# Fitting a minibinder to the tail fiber assembly protein gpK

How can a small protein grip a surface where bulky aromatic side chains sit among polar and acidic ones? Covering nonpolar groups can favor binding, but burying a polar group without a partner carries a cost. That is the problem posed by this site, made of a helix, strands and loops, on the virus tail fiber assembly protein lambda gpK from Pseudomonas.

Target sequence: MYYFDPRTSGFYLHKVDGAVALSNEAYWFLIGGQSEGRVIVIGNDGQPVLKVPEKTHEELLVEANARANTLLAVATTRIAPLQDAEDLGDASLLEIALLKQWKQYRVDVNRVSDQTGYPMNVDWPAPPA

Starting binder, 87 residues: GKENEPIIPLPKIAPAMMRVYKKVLARVKGKESIDAIYDIMNEMGLALANEPDLEKARKVFEKLYEKYKDIPEMKELLDFFKKVLYQ

Structure prediction before any mutation:
Amino acid sequence: MYYFDPRTSGFYLHKVDGAVALSNEAYWFLIGGQSEGRVIVIGNDGQPVLKVPEKTHEELLVEANARANTLLAVATTRIAPLQDAEDLGDASLLEIALLKQWKQYRVDVNRVSDQTGYPMNVDWPAPPA
Amino acid sequence: GKENEPIIPLPKIAPAMMRVYKKVLARVKGKESIDAIYDIMNEMGLALANEPDLEKARKVFEKLYEKYKDIPEMKELLDFFKKVLYQ
């Protein structure tokens, strides 16, 4: 028999005032969830429950930066031959329009880190069709 | 009274320990086998919690081993903790 104190999020082998009694099975179920990376939080009636942890600010920042760098690389790949065609005087009207669209997209991606919601709530620009 | 000593399991062994526990629990039937699993788990969980003393943990294990070595269903769980403590 285990006891969970919601005030400290602590487990005890003896009764603690205000603690929730837990069977051996319930205790080891919670420990099993922790071993898989879940966190124990306090449920609606003070009972311990498992929750998947939310991503940290640092983790969200790493992910957003990686996505931005990937999108910048894609845009650069698309721009390079279009820019060459324009530089050589060989660009078609379609190529000139597409070059402008991809350049605008690349500028917008480069600026996502300036958004107020970055990195938690990012408005990602859409690439050209 | 006052209770200031929470149980904090060591995270490094918990995944492997839980896999063995779940495997053994799924294979046994009857109250005595289930009680034996939880006696082993509870005593070793406590002994390995909160910056464990290896020598004390080994003594706890030796008592559990003598108590349960003749129950074939407990062999895998006992072998796991033996490996943890004497590797």

Every structure and every effect on binding described here is computed, not measured. Each mutant is compared with the template, meaning the best design up to that point.

## P9I

Binder loop residue Pro9 rests against target Ile31. Isoleucine here is expected to enhance affinity, and the mutant becomes the template. Ile9 packs on target Trp28, while binder Ile7 gains target Tyr12 and binder Pro15 loses its packing on target Ser35. A branched hydrocarbon probably covers the indole ring better than proline can.

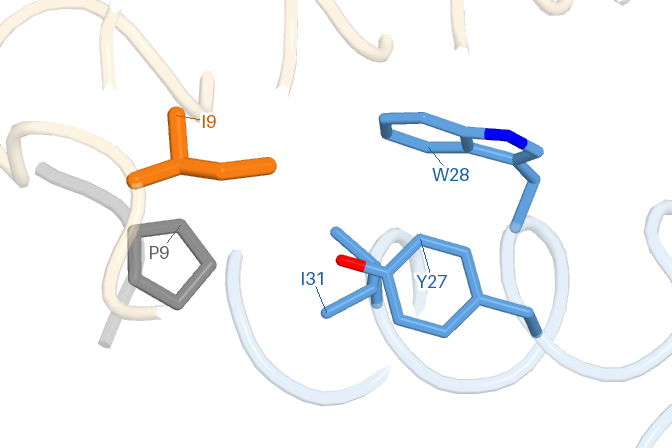
P9I near target Tyr27, Trp28 and Ile31, with the old side chain gray, the new one orange and target residues blue. Throughout, dashed lines are the polar contacts of just the one model drawn; only those that persist from model to model count as bonds in the text.

## N42R

Asn42, in the binder's second helix, hydrogen-bonds to target Tyr2, Asn24 and Trp28. Arginine is predicted to leave affinity about the same, so the template stays. Arg42 only grazes the target, and binder Tyr38 loses target Glu25, although binder Pro15 regains target Ser35. The hydrogen bonds may contribute little net benefit, since these groups can also bond to water.

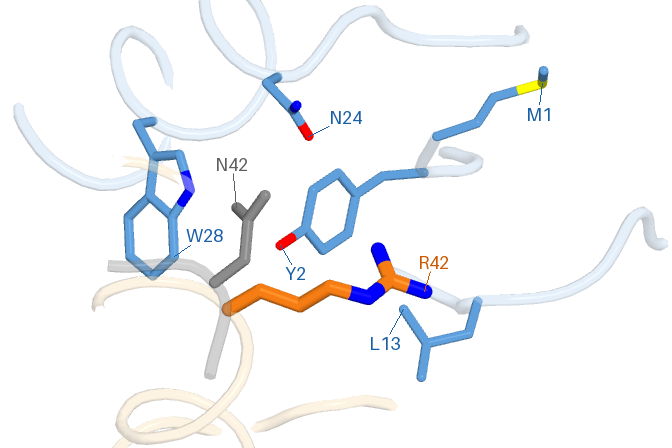
N42R with target Met1, Tyr2, Leu13, Asn24 and Trp28.

## Y21F and K22L

In the binder's first helix, Tyr21 lies against target Trp28, and Lys22 forms a salt bridge with target Glu36. The pair of replacements is expected to reduce affinity sharply. No reliable complex emerges. Losing the charge pair, the hydroxyl or both could be responsible.

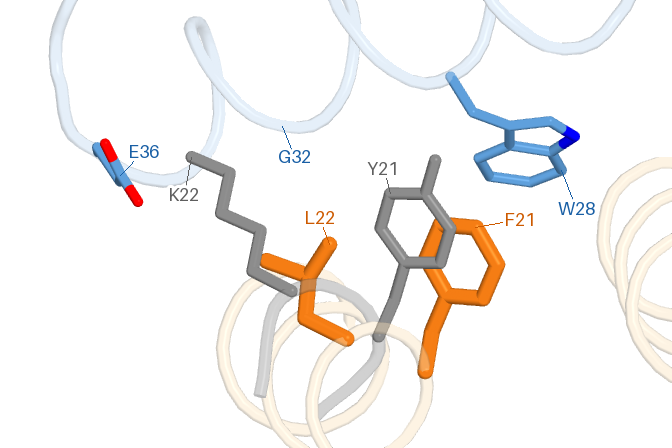
Y21F and K22L with target Trp28, Gly32 and Glu36.

## E3T and M17K

Binder Glu3 touches target His14 and makes a backbone hydrogen bond to it, while first-helix Met17 packs on target Trp28. A large drop in affinity is predicted, and the binder's placement becomes uncertain. Lysine may bring an unwelcome charge into nonpolar packing, but its effect cannot be separated from the threonine's.

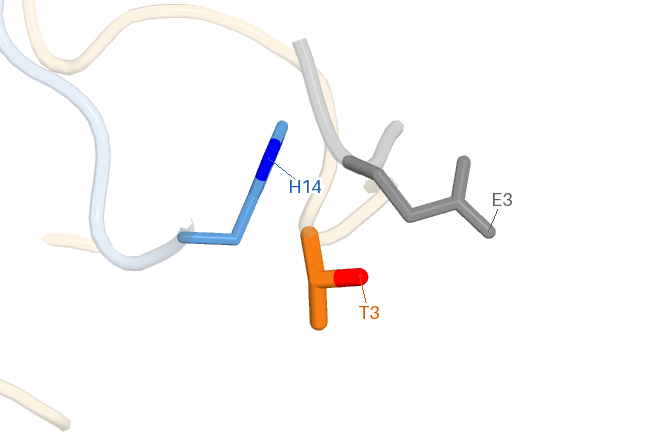
E3T beside target His14.

## I7V and N42P

Binder loop residue Ile7 packs on target Tyr2, Phe11, Tyr12 and Leu13, with a backbone hydrogen bond to Phe11. Binder Asn42 supplies the hydrogen bonds described earlier. This mutant is expected to reduce affinity greatly and has no dependable binding geometry. Valine shortens a well-connected side chain and proline can disrupt a helix, so either is suspect.

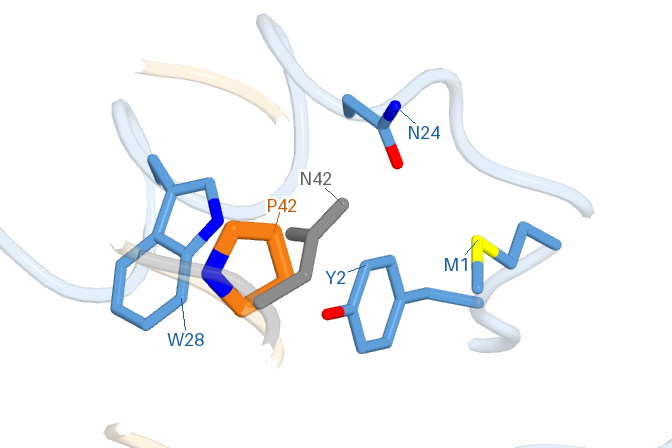
N42P laid onto the earlier design's pose, near target Met1, Tyr2, Asn24 and Trp28.

## I9P and E32S

Binder Ile9 contacts target Trp28, whereas second-helix Glu32 has no lasting target contact. Together, the replacements are expected to reduce affinity. Pro9 merely brushes target Ile31, and Ser32 makes no steady contact. Binder Ile7 also loses target Tyr12, and binder Met18 loses target Ile31. This agrees with the earlier preference for isoleucine, though serine may contribute.

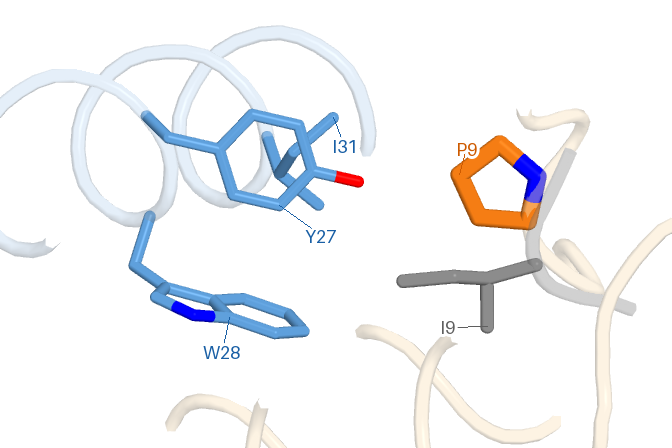
I9P with target Tyr27, Trp28 and Ile31.

## M17V and M18V

Both first-helix methionines pack on target Trp28, and Met18 also reaches target Ile31 and Gly32. With two valines, predicted affinity falls steeply. Val17 scarcely reaches the tryptophan and Val18 keeps only Ile31 and Gly32, while binder Pro15 picks up target Ser35. Valine is probably too short to cover the ring, and it also favors helices less than methionine does.

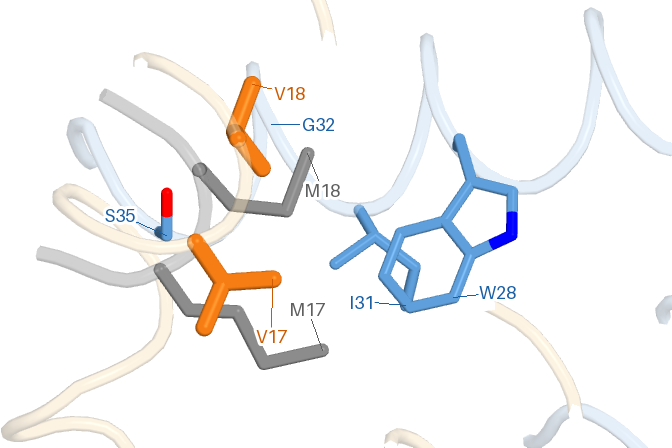
M17V and M18V with target Trp28, Ile31, Gly32 and Ser35.

## E3D and M41G

Binder Glu3 contacts target His14, and second-helix Met41 sits against target Trp28. These replacements are expected to reduce affinity severely, leaving no trustworthy docked structure. Glycine removes a packing side chain and may loosen the helix, though aspartate could share the blame.

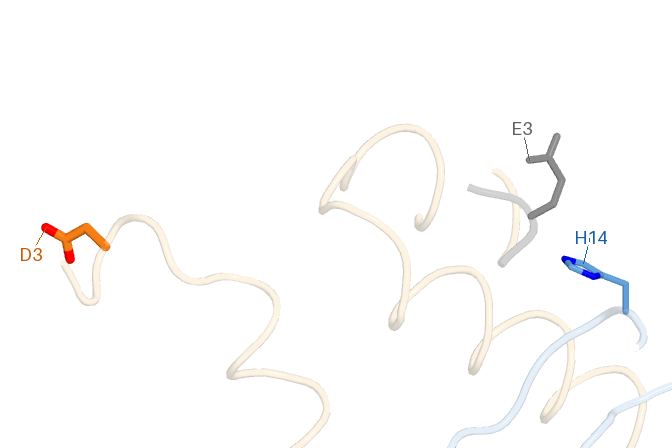
E3D laid onto the earlier design's pose, beside target His14.

## Y38N and N42R

In the binder's second helix, Tyr38 covers target Asn24, Glu25 and Trp28, near the hydrogen bonds of binder Asn42. Much weaker binding is predicted, with no settled orientation. Because N42R alone is about neutral, loss of the aromatic ring is the likelier cause, although the replacements may interact.

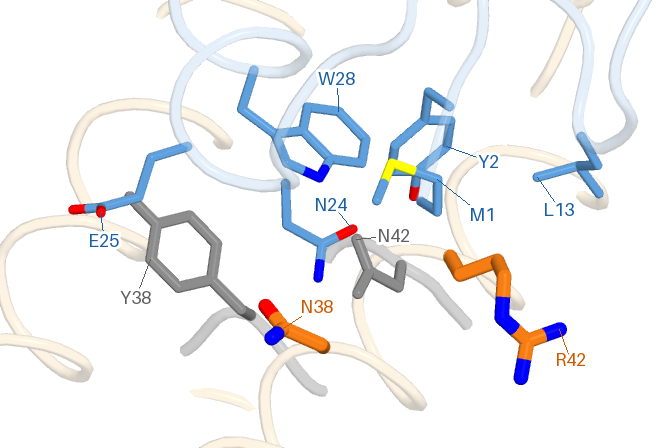
Y38N and N42R with target Met1, Tyr2, Leu13, Asn24, Glu25 and Trp28.

## P6M and Y38F

Binder loop residue Pro6 touches target Tyr12, and binder Tyr38 spans target Asn24, Glu25 and Trp28. The combination is expected to enhance affinity, and both replacements enter the template. Met6 reaches target Gly10 as well as Tyr12, while Phe38 keeps all of the tyrosine's packing partners. Methionine's reach may help and the hydroxyl appears dispensable, but neither replacement is tested alone.

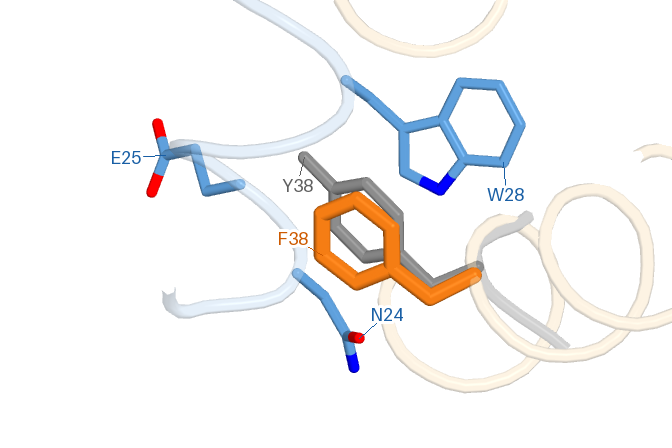
Y38F with target Asn24, Glu25 and Trp28.

## E5F and Y21W

Binder loop residue Glu5 skims target Phe11 and Tyr12, and binder Tyr21 packs on target Trp28. Modelled affinity drops greatly, and no convincing complex forms. The larger ring at binder position 21 might crowd the interface, or the loop might accommodate phenylalanine poorly.

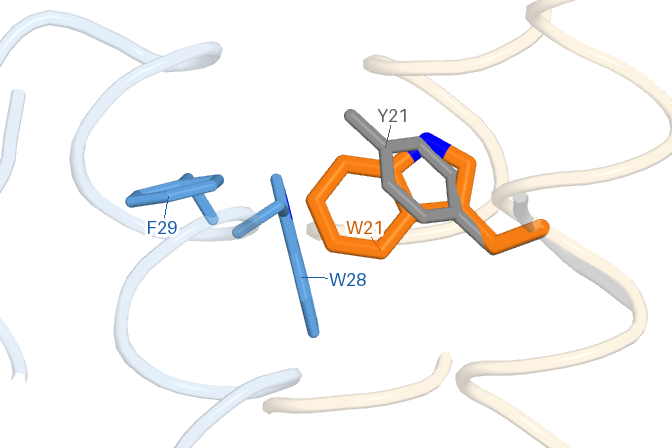
Y21W laid onto the earlier design's pose, near target Trp28 and Phe29.

## A14M

Ala14, in the binder's first helix, makes only glancing contact with target Ser35. Methionine is expected to reduce affinity sharply. The binder cannot be placed reliably, so there are no contacts to explain the loss.

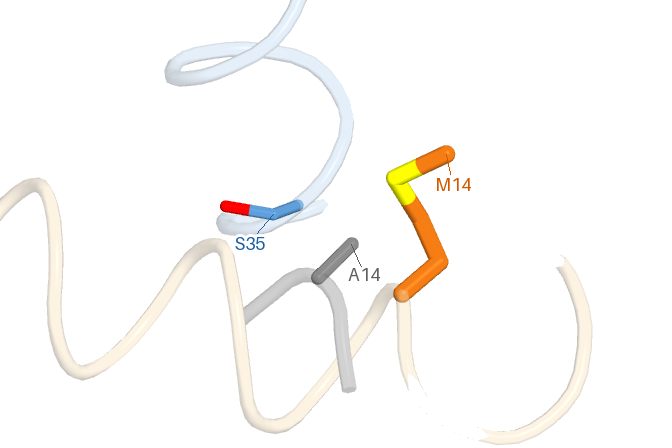
A14M beside target Ser35.

## E3D and Y21V

In this template, binder Glu3 has no persistent target contact, while binder Tyr21 still meets target Trp28. The prediction is far weaker binding, with an unresolved arrangement. Removing the aromatic ring is a plausible cause. However, both E3D mutants fare badly, as do all those altering Tyr21, and each carries a second replacement.

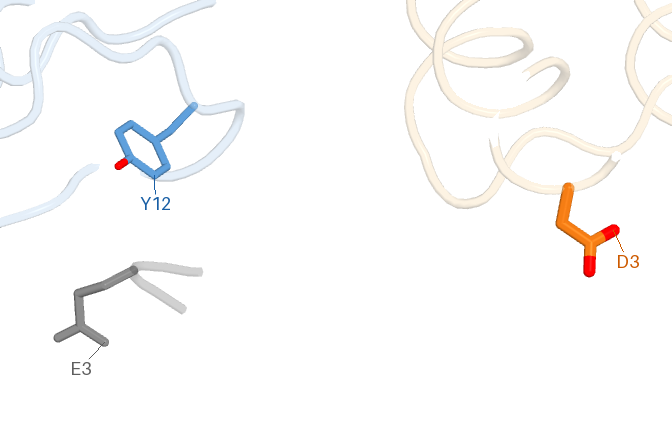
E3D laid onto the earlier design's pose, near target Tyr12.

## I7M

Binder Ile7 nestles among target Tyr2, Phe11, Tyr12 and Leu13. Methionine here is expected to reduce affinity. Met7 keeps the backbone hydrogen bond and the packing on Tyr2 and Leu13, but no longer packs on Phe11 or Tyr12. Shape seems to matter as well as hydrophobicity, with isoleucine fitting better than an unbranched chain.

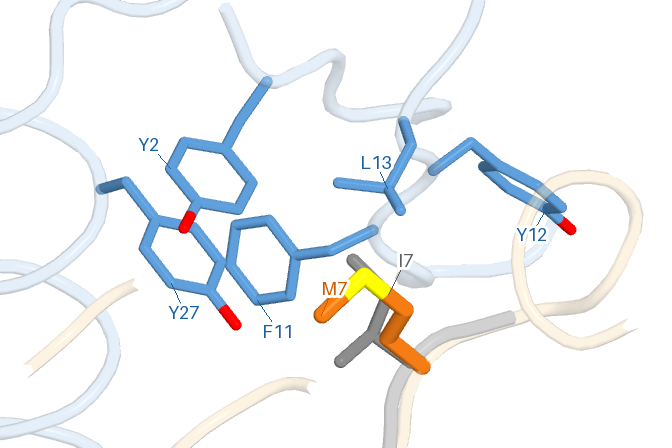
I7M with target Tyr2, Phe11, Tyr12, Leu13 and Tyr27.

## N4E

Binder loop residue Asn4 has no steady partner on the target. Glutamate is expected to leave affinity essentially unchanged and is not carried forward. Glu4 packs on target His14, but this peripheral contact apparently adds little.

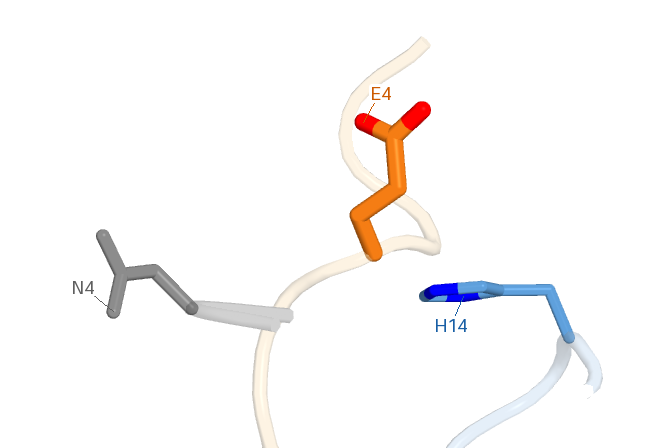
N4E beside target His14, with the old binder laid onto the new pose.

## I7V and M18Q

Binder Ile7 holds the patch around target Phe11, and binder Met18 lies against target Trp28, Ile31 and Gly32. The mutant is expected to reduce affinity greatly, and its docking is indeterminate. Shortening one side chain while making the other polar may weaken both patches.

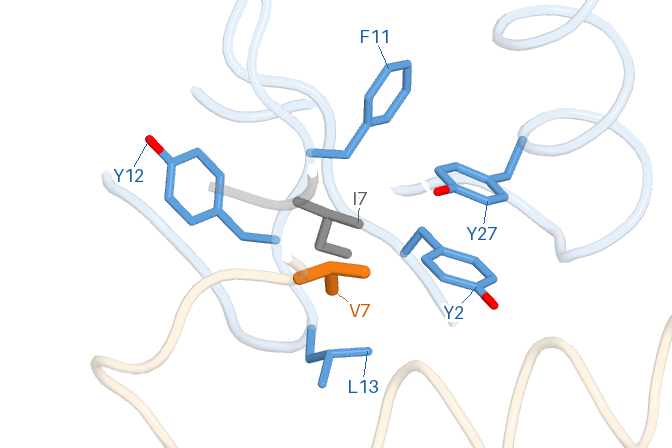
I7V with target Tyr2, Phe11, Tyr12, Leu13 and Tyr27.

## I9L and P15L

Binder Ile9 packs on target Trp28, and first-helix Pro15 lightly touches target Ser35. For the two leucines, a large loss of affinity is predicted. Yet Leu9 retains Trp28 and Leu15 packs on Ser35, so the contacts do not account for it. A change in the binder's backbone preferences is one possibility.

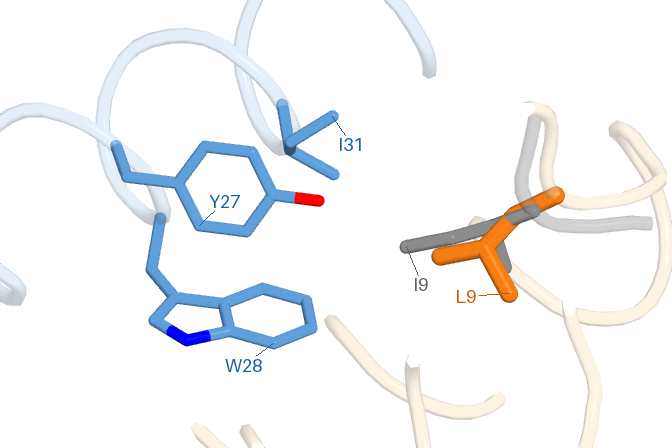
I9L with target Tyr27, Trp28 and Ile31.

## N4E and A14M

Binder Asn4 lacks a steady contact, and binder Ala14 just brushes target Ser35. Together, these replacements are expected to enhance affinity, and both are kept. Met14 packs on target Ile31 and Ser35, binder Met18 gives up Ile31, and Glu4 only grazes target Tyr12. Methionine may extend coverage of the target helix. Still, on the same template A14M alone is strongly unfavorable and N4E alone is neutral, and the contacts do not explain why the pair differs.

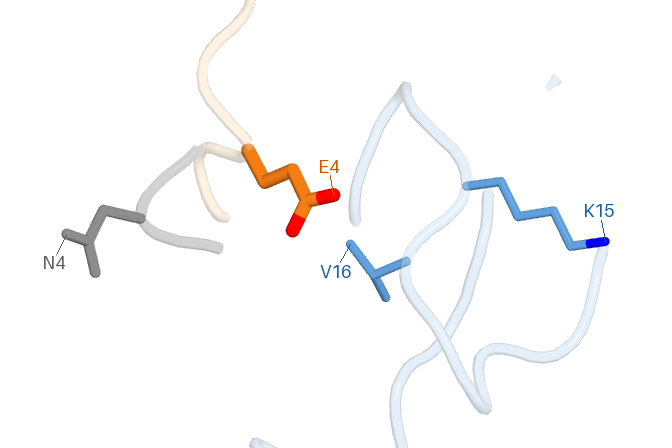
N4E near target Lys15 and Val16, with the old binder laid onto the new pose.

## The resulting design

The best design carries N4E, P6M, P9I, A14M and Y38F. It is predicted to bind far better than the starting binder, with a confidently modelled interface.

Final sequence: GKEEEMIIILPKIMPAMMRVYKKVLARVKGKESIDAIFDIMNEMGLALANEPDLEKARKVFEKLYEKYKDIPEMKELLDFFKKVLYQ

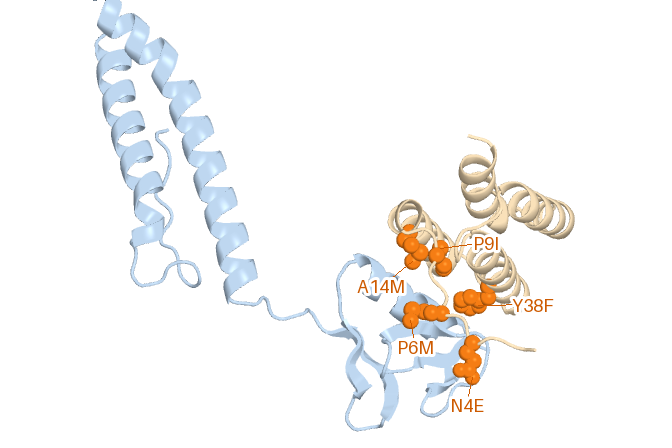
The final complex, with the target pale blue, the binder pale orange and side chains that differ from the start as orange spheres.

## What this target wants from a binder

The predictions favor surrounding target Trp28 with large, mostly nonpolar side chains: binder Ile9, Met17, Met18, Tyr21, Phe38 and Met41. At the target's strands and neighboring loop, they favor branched binder Ile7, with its backbone hydrogen bond to target Phe11, supported by binder Met6 and Leu46. Binder Met14 covers target Ile31 and Ser35, but is favored only alongside binder Glu4.

Among polar contacts, the design retains the salt bridge from binder Lys22 to target Glu36, although its value is never isolated. Binder Asn42 provides hydrogen bonds but tolerates arginine.

The predictions argue against methionine at binder position 7, and against shortening side chains or adding polarity around target Trp28. Proline or glycine in the binder's second helix also looks risky. Most of these warnings come from paired replacements, so they apply more firmly to the combinations than to any single residue.